User: How does this nanobody sit on its target, the bacterial large ribosomal subunit protein uL18?

Target: MNDKKQSRLRRARKARSSMRRKGVSRLCVFRTPRHIYAQIIQPTEAGDRVVASASTLDESLRGQGATGNAQAAERVGTLLAERGKQAGVTQVAFDRSGFKYHGRVKALADAARAGGLEF

Starting binder: DVQLVESGGGLVQPGGSLRLSCAYSGSFDRLLRVDWYRQAPGKERELVAGIEVYNPNYADSTNYADSVKGRFTISRDSAKNTVYLQMNSLKPEDTAVYYCNAFVIINNQLHEYWGQGTQVTVSS

Predicted structure:
Amino acid sequence: MNDKKQSRLRRARKARSSMRRKGVSRLCVFRTPRHIYAQIIQPTEAGDRVVASASTLDESLRGQGATGNAQAAERVGTLLAERGKQAGVTQVAFDRSGFKYHGRVKALADAARAGGLEF
Amino acid sequence: DVQLVESGGGLVQPGGSLRLSCAYSGSFDRLLRVDWYRQAPGKERELVAGIEVYNPNYADSTNYADSVKGRFTISRDSAKNTVYLQMNSLKPEDTAVYYCNAFVIINNQLHEYWGQGTQVTVSS
């Protein structure tokens, strides 16, 4: 068990280091039971910079129903793609470390891709 | 560990004003968002106002519940690690316990913290 966890953590650190060295922006997803946040993070020489962000608490998404489901996550993904493109970023690496690609996270990612983010 | 301390509540007459403060402190890598919620007796806790913290190159983004738009203003003083809720033209319907809620990143993970709340009572 510890060996599998340590291997996964080592692989995650290596993948992130490679993406940073290539200057590739990252699509990062953060969630709680009621909310989902997504950010596009661009590496710079001064450190990481958030260039676009979207969440279930954004005013444009407020009042459109429950915030803890796949439909809300889809709306976040669509909005993130729009904001990413407005900031001049369309190519991103999806941060897959510790990430289960289903449910709300999958809905967000699928919507972001449909909205024009390439990953 | 992160701590949120609300202050500035009290008793006020209809049409009056109050300013709530949410002081945040502790160890975290990045502040993402601070919200004000309120809970009236017998009701569920509801979002009142929020401020999304981007980065130093962008202005903070704010949002409000429809019931408070034009009357309440959320703002942040990063030098004091404090978020304010200016509440003007208060109505009896604004009577509630007001809670501060923050989302932060610690070791690349999202954490949510709540304050203990401050009572606002609007009564003639």

Reply: It has no reliably predicted position on uL18. Every structure and outcome here reflects a computed view of the interface, with nothing measured in a lab. Residues are numbered sequentially along each chain, without an antibody scheme. Each variant is built on the template, meaning the best design so far.

User: Does R30F+Y54H+N55D+L110P improve binding?

Reply: No, predicted binding is worse, so the template stays. The substitutions span all three CDR loops, removing a positive charge, adding a negative one and putting proline into CDR3. Neither design docks convincingly, so contacts cannot explain the decline.

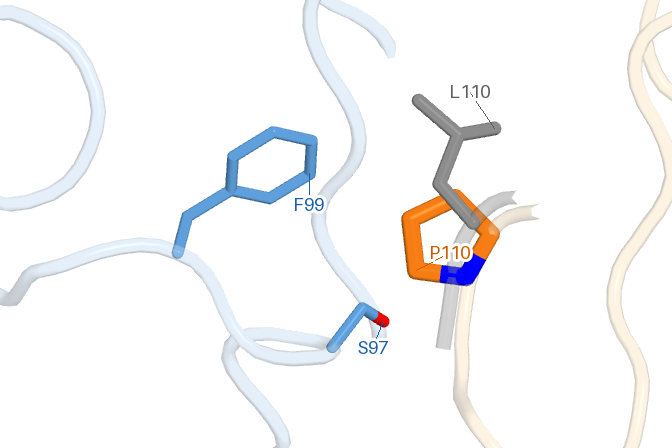
L110P near target S97 and F99, with the old binder laid onto the new pose, the old side chain gray, the new one orange and target residues blue. These views use one predicted model apiece and draw its polar contacts as dashes; the text counts only contacts that most of the models share.

User: Does F103A+L110A reduce affinity?

Reply: No, predicted affinity is about the same, and the template is unchanged. Two hydrophobic CDR3 side chains shrink to methyl groups, with the binder's placement uncertain before and after.

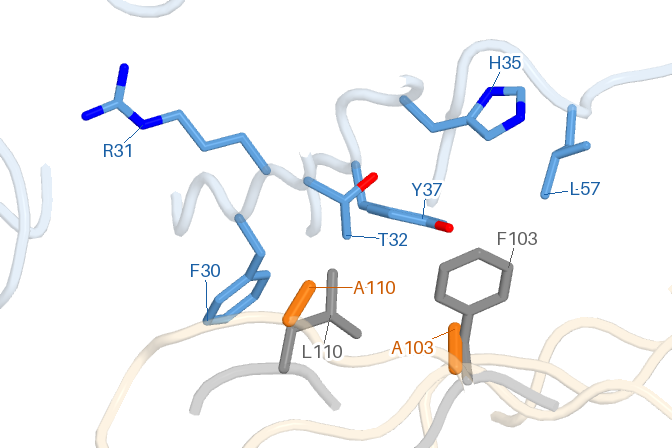
F103A+L110A with target F30, T32, Y37 and L57.

User: With E52A+N55S, would the complex be more or less stable?

Reply: Less stable, as modelled, so the pair is dropped. CDR2 loses an acid and trades an amide for a hydroxyl, but there are no dependable contacts to compare.

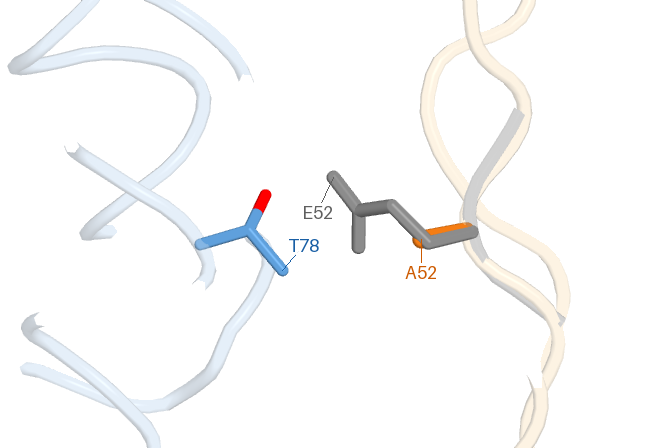
E52A near target T78, with the old binder laid onto the new pose.

User: Which binds more tightly, R30Y+Y58F or the template?

Reply: The template is predicted to, and it stays. CDR1 exchanges a charge for an aromatic ring and CDR2 loses a hydroxyl, while the pose remains unresolved.

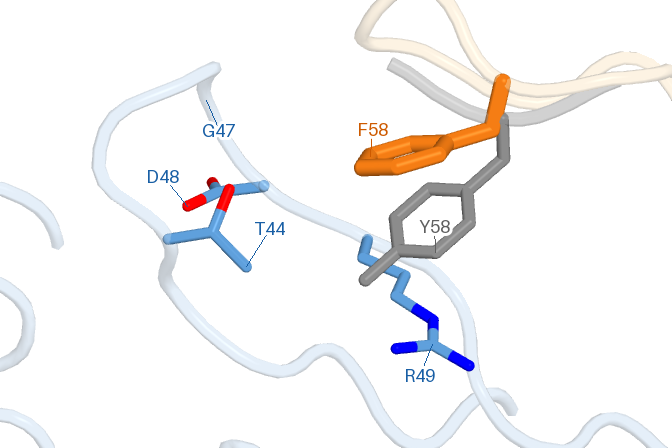
Y58F near target T44, D48 and R49, with the old binder superimposed on the new pose.

User: Is R33S+Y58K+L110P+E112R bad news for binding?

Reply: Yes, predicted binding falls, and the variant is set aside. It redistributes charge across the three loops without giving the binder a definite site.

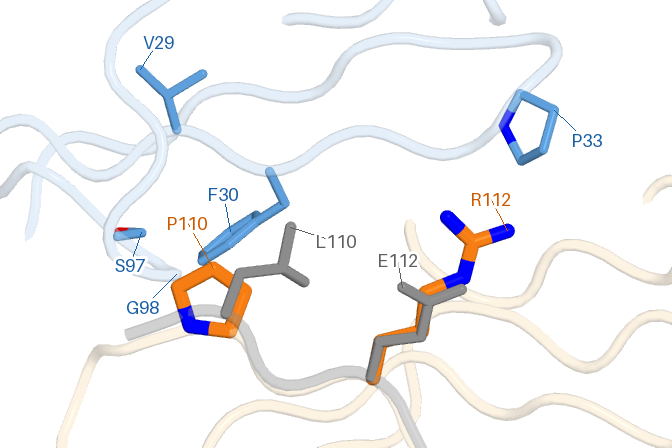
L110P and E112R near target F30, P33 and S97, with the old binder laid onto the new pose.

User: Should I expect R30Y alone to leave binding intact?

Reply: Expect a change for the worse, so binder R30 stays. Arginine is preferred to tyrosine at this CDR1 position, though no trustworthy pose shows why.

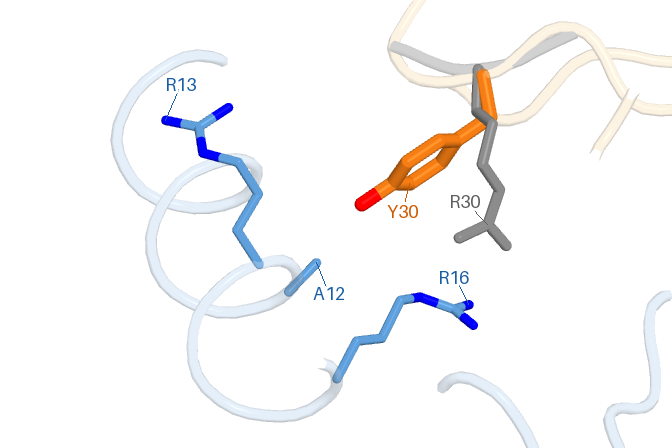
R30Y near target A12, R13 and R16, with the old binder superimposed on the new pose.

User: Does F103N+N108Y improve binding?

Reply: No, it worsens predicted binding and is discarded. CDR3 loses an aromatic ring at one position and gains one at another, still without settling on the target.

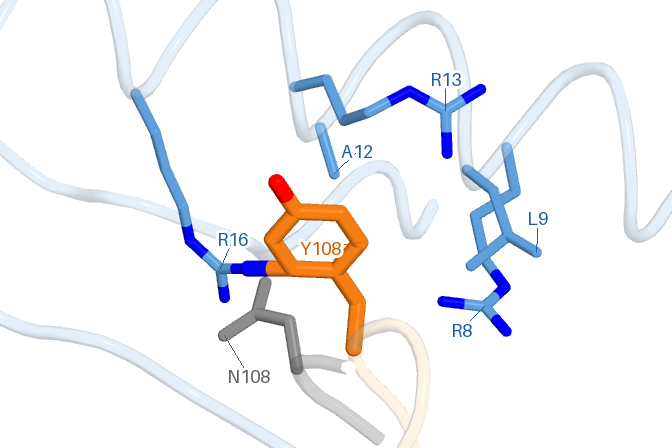
N108Y with target R8, L9, R13 and R16.

User: Does R30E+L110V reduce affinity?

Reply: Yes, computed affinity drops, leaving the starting design as the template. A CDR1 charge reverses and a CDR3 side chain shortens, but the placement is too uncertain to suggest a cause.

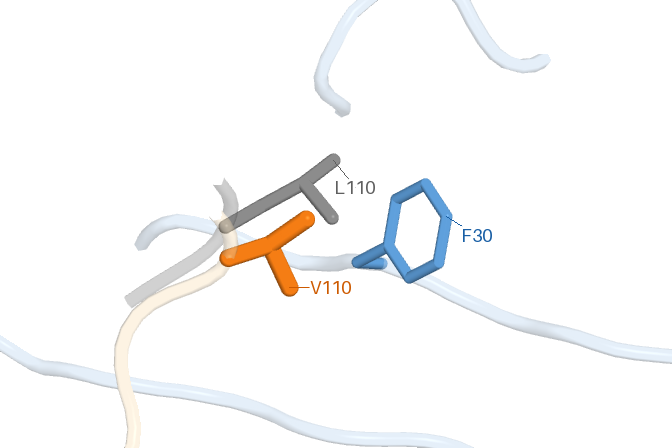
L110V near target F30, with the old binder laid onto the new pose.

User: Would F103P make the complex more or less stable?

Reply: More stable in the prediction, and this variant becomes the template. The binder now takes a defined pose, with its P103 resting against target Y37 on a strand. Proline restricts the backbone and offers a compact nonpolar ring, so it may shape CDR3 to fit. Alanine and asparagine bring no such gain here, although each comes with another substitution.

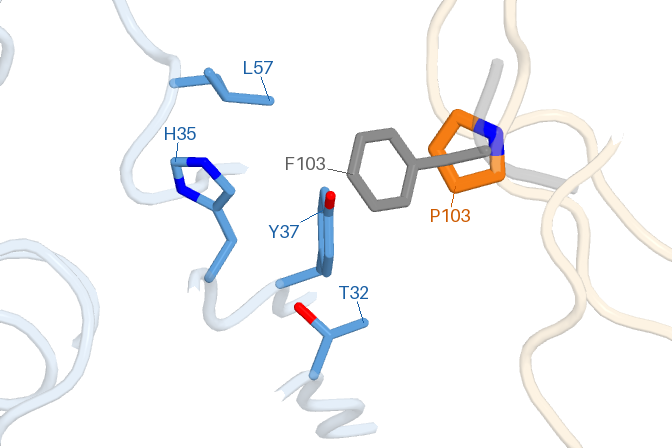
F103P with target T32, H35, Y37 and L57.

User: Which binds more tightly, E52A+Y54D+P56T+I105V or the template?

Reply: The variant is predicted to, and all four substitutions carry forward. In CDR2, D54 keeps the tyrosine's contact with target V50 and adds hydrogen bonds to target Q39 and S53. E52A gives up a hydrogen bond to target S53 and a salt bridge to target R83, but removes an acid from beside target D58. P56T loses packing against target V51, while V105 in CDR3 still meets target F30.

Elsewhere, binder R30 shifts its packing from target V50 to Q39, and binder D60 gains a hydrogen bond to target S60 while nearing the like charge of target D58. The new hydrogen bonds may outweigh the losses, but no single substitution can take the credit.

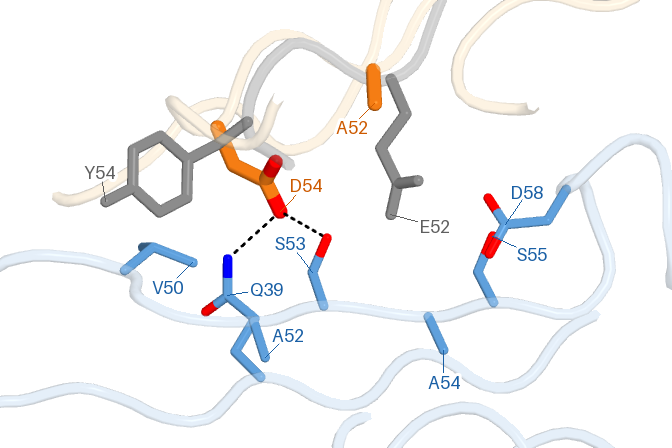
Y54D and E52A with target Q39, V50, S53 and D58.

User: Is L32Q+D35Y bad news for binding?

Reply: Yes, predicted binding is far worse, and the template stays. In the template's CDR1, L32 lies against target Y37 and D35 only grazes target L57. The variant loses its defined pose. A polar amide may suit the aromatic surface poorly, or the added tyrosine may crowd the interface.

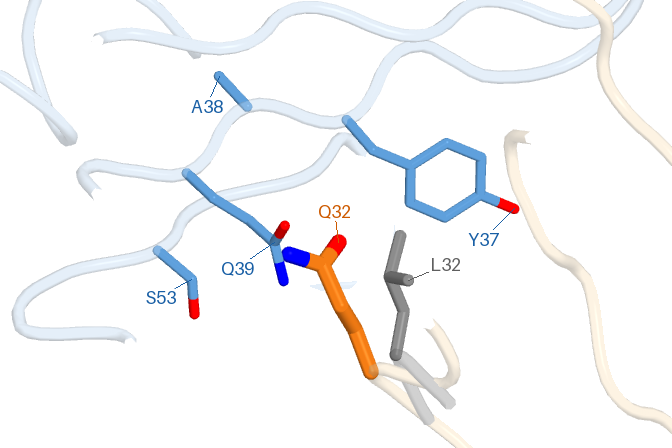
L32Q near target Y37, Q39 and S53, with the variant laid onto the earlier design's pose.

User: Should I expect N55S to leave binding intact?

Reply: Yes, expect about the same binding, so the template keeps N55. This CDR2 residue merely brushes target V50, and serine makes no lasting contact, suggesting that the position contributes little.

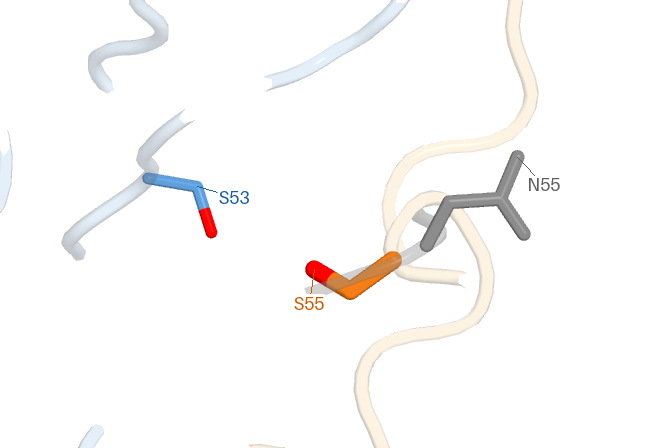
N55S with target S53.

User: Does R33F improve binding?

Reply: No, modelled binding is far worse, so binder R33 stays. This CDR1 arginine packs against target L57, and with phenylalanine the binder has no clear placement. A hydrophobic ring might seem a good partner for leucine, but arginine's flexible chain or charged tip apparently supplies something the ring cannot.

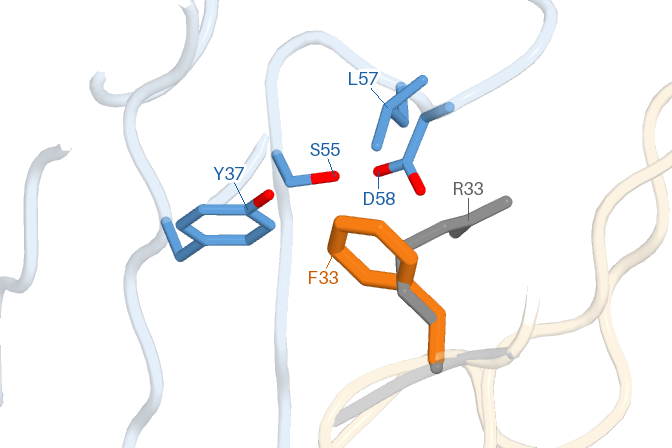
R33F near target Y37, L57 and D58, with the variant laid onto the earlier design's pose.

User: Does R30L+R33Y+Y58W+P103S reduce affinity?

Reply: Yes, predicted affinity falls steeply, and the variant is dropped. All four positions touch the target in the template: binder R30 hydrogen-bonds to target Q39 and lies against target I41, while binder R33, Y58 and P103 meet target L57, R83 and Y37, respectively. No reliable pose survives, and the blame cannot be divided.

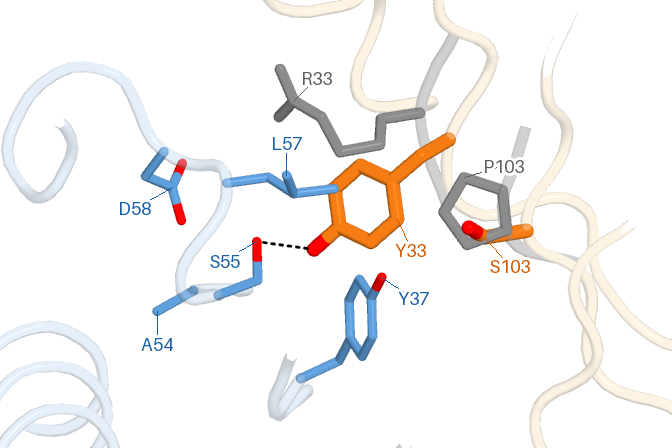
R33Y and P103S with target Y37, L57 and D58.

User: With R30S+L32I+R33N+T56H, would the complex be more or less stable?

Reply: Far less stable, as computed, so the template holds. The pose again becomes uncertain. Shortening both CDR1 arginines may cost their reach to target Q39, I41 and L57, and isoleucine branches differently from the leucine that meets target Y37. Binder T56 has no persistent contact to lose, though histidine could still interfere.

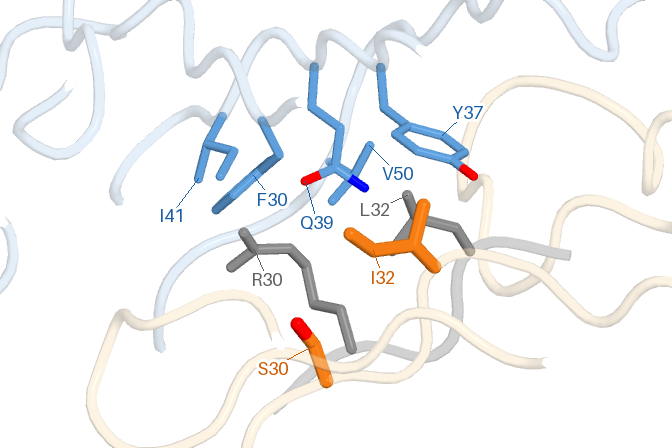
R30S and L32I with target Y37, Q39, I41 and V50.

User: Which binds more tightly, D54Y+L110A or the template?

Reply: The template, by prediction, and it is retained. Tyrosine at binder position 54 loses the hydrogen bonds to target Q39 and S53 and only skims target V50. In CDR3, L110 packs against target F30, T32 and Y37, whereas alanine scarcely reaches that patch. Binder L32 gains contact with target F30, but binder R30 stops packing against target Q39, and binder D60 loses its hydrogen bond to target S60 along with its proximity to target D58. Either substitution could explain the decline.

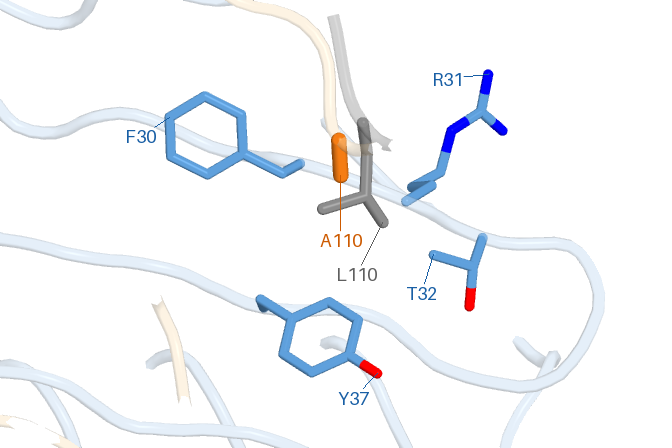
L110A with target F30, R31, T32 and Y37.

User: Is V53A+Q109E bad news for binding?

Reply: No, predicted binding improves, and this becomes the template. Neither position 53 in CDR2 nor 109 in CDR3 holds a consistent target contact before or after, so the effect appears indirect. Binder T56 now meets target V50 and binder Y58 meets target A52 and S53, although binder D54 loses its hydrogen bond to target Q39. A smaller residue may let CDR2 settle closer, but the two substitutions are not tested separately.

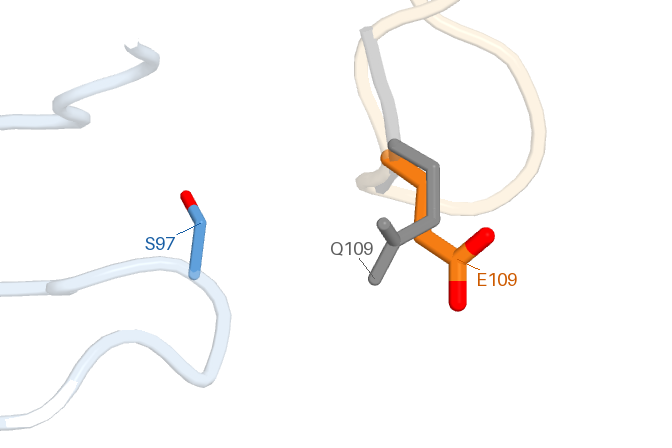
Q109E with target S97.

User: Which design is best overall, and what does this target want?

Reply: The best carries E52A+V53A+Y54D+P56T+F103P+I105V+Q109E. It is predicted to bind far better than the start, with moderate confidence in its interface.

Final binder: DVQLVESGGGLVQPGGSLRLSCAYSGSFDRLLRVDWYRQAPGKERELVAGIAADNTNYADSTNYADSVKGRFTISRDSAKNTVYLQMNSLKPEDTAVYYCNAPVVINNELHEYWGQGTQVTVSS

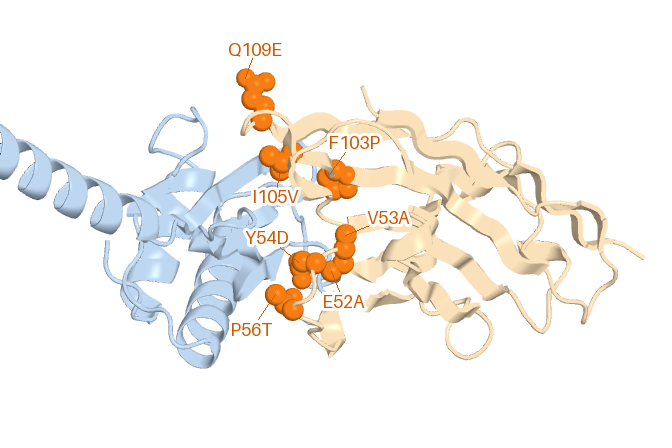
The final complex, with the target pale blue, the binder pale orange and side chains that differ from the start as orange spheres.

The predictions favor nonpolar cover for the target's strand aromatics: binder L32, P103 and L110 against target Y37, and binder V105 and L110 against target F30. Proline at 103 is the only substitution that shows a gain on its own.

They also favor long, flexible arginines in CDR1. Binder R30 reaches target Q39 and I41 and forms a salt bridge with target D48, despite nearby target R26, while binder R33 lies against target Y37 and L57. In CDR2, the favored design has a short acid, D54, hydrogen-bonding to target S53, with T56 against target V50 and A52 and the ring of Y58 against target A52, S53 and R83.

The unaltered framework adds polar contacts: binder D60 and K69 form salt bridges with target R83 and E59, respectively, and binder N63 and Y64 hydrogen-bond to the target loop at L57 and R62.

The predictions argue against phenylalanine at binder position 33. With less certainty, because the substitutions come in groups, they also disfavor replacing R30 in the docked design, making position 32 polar, restoring tyrosine at 54 or trimming L110.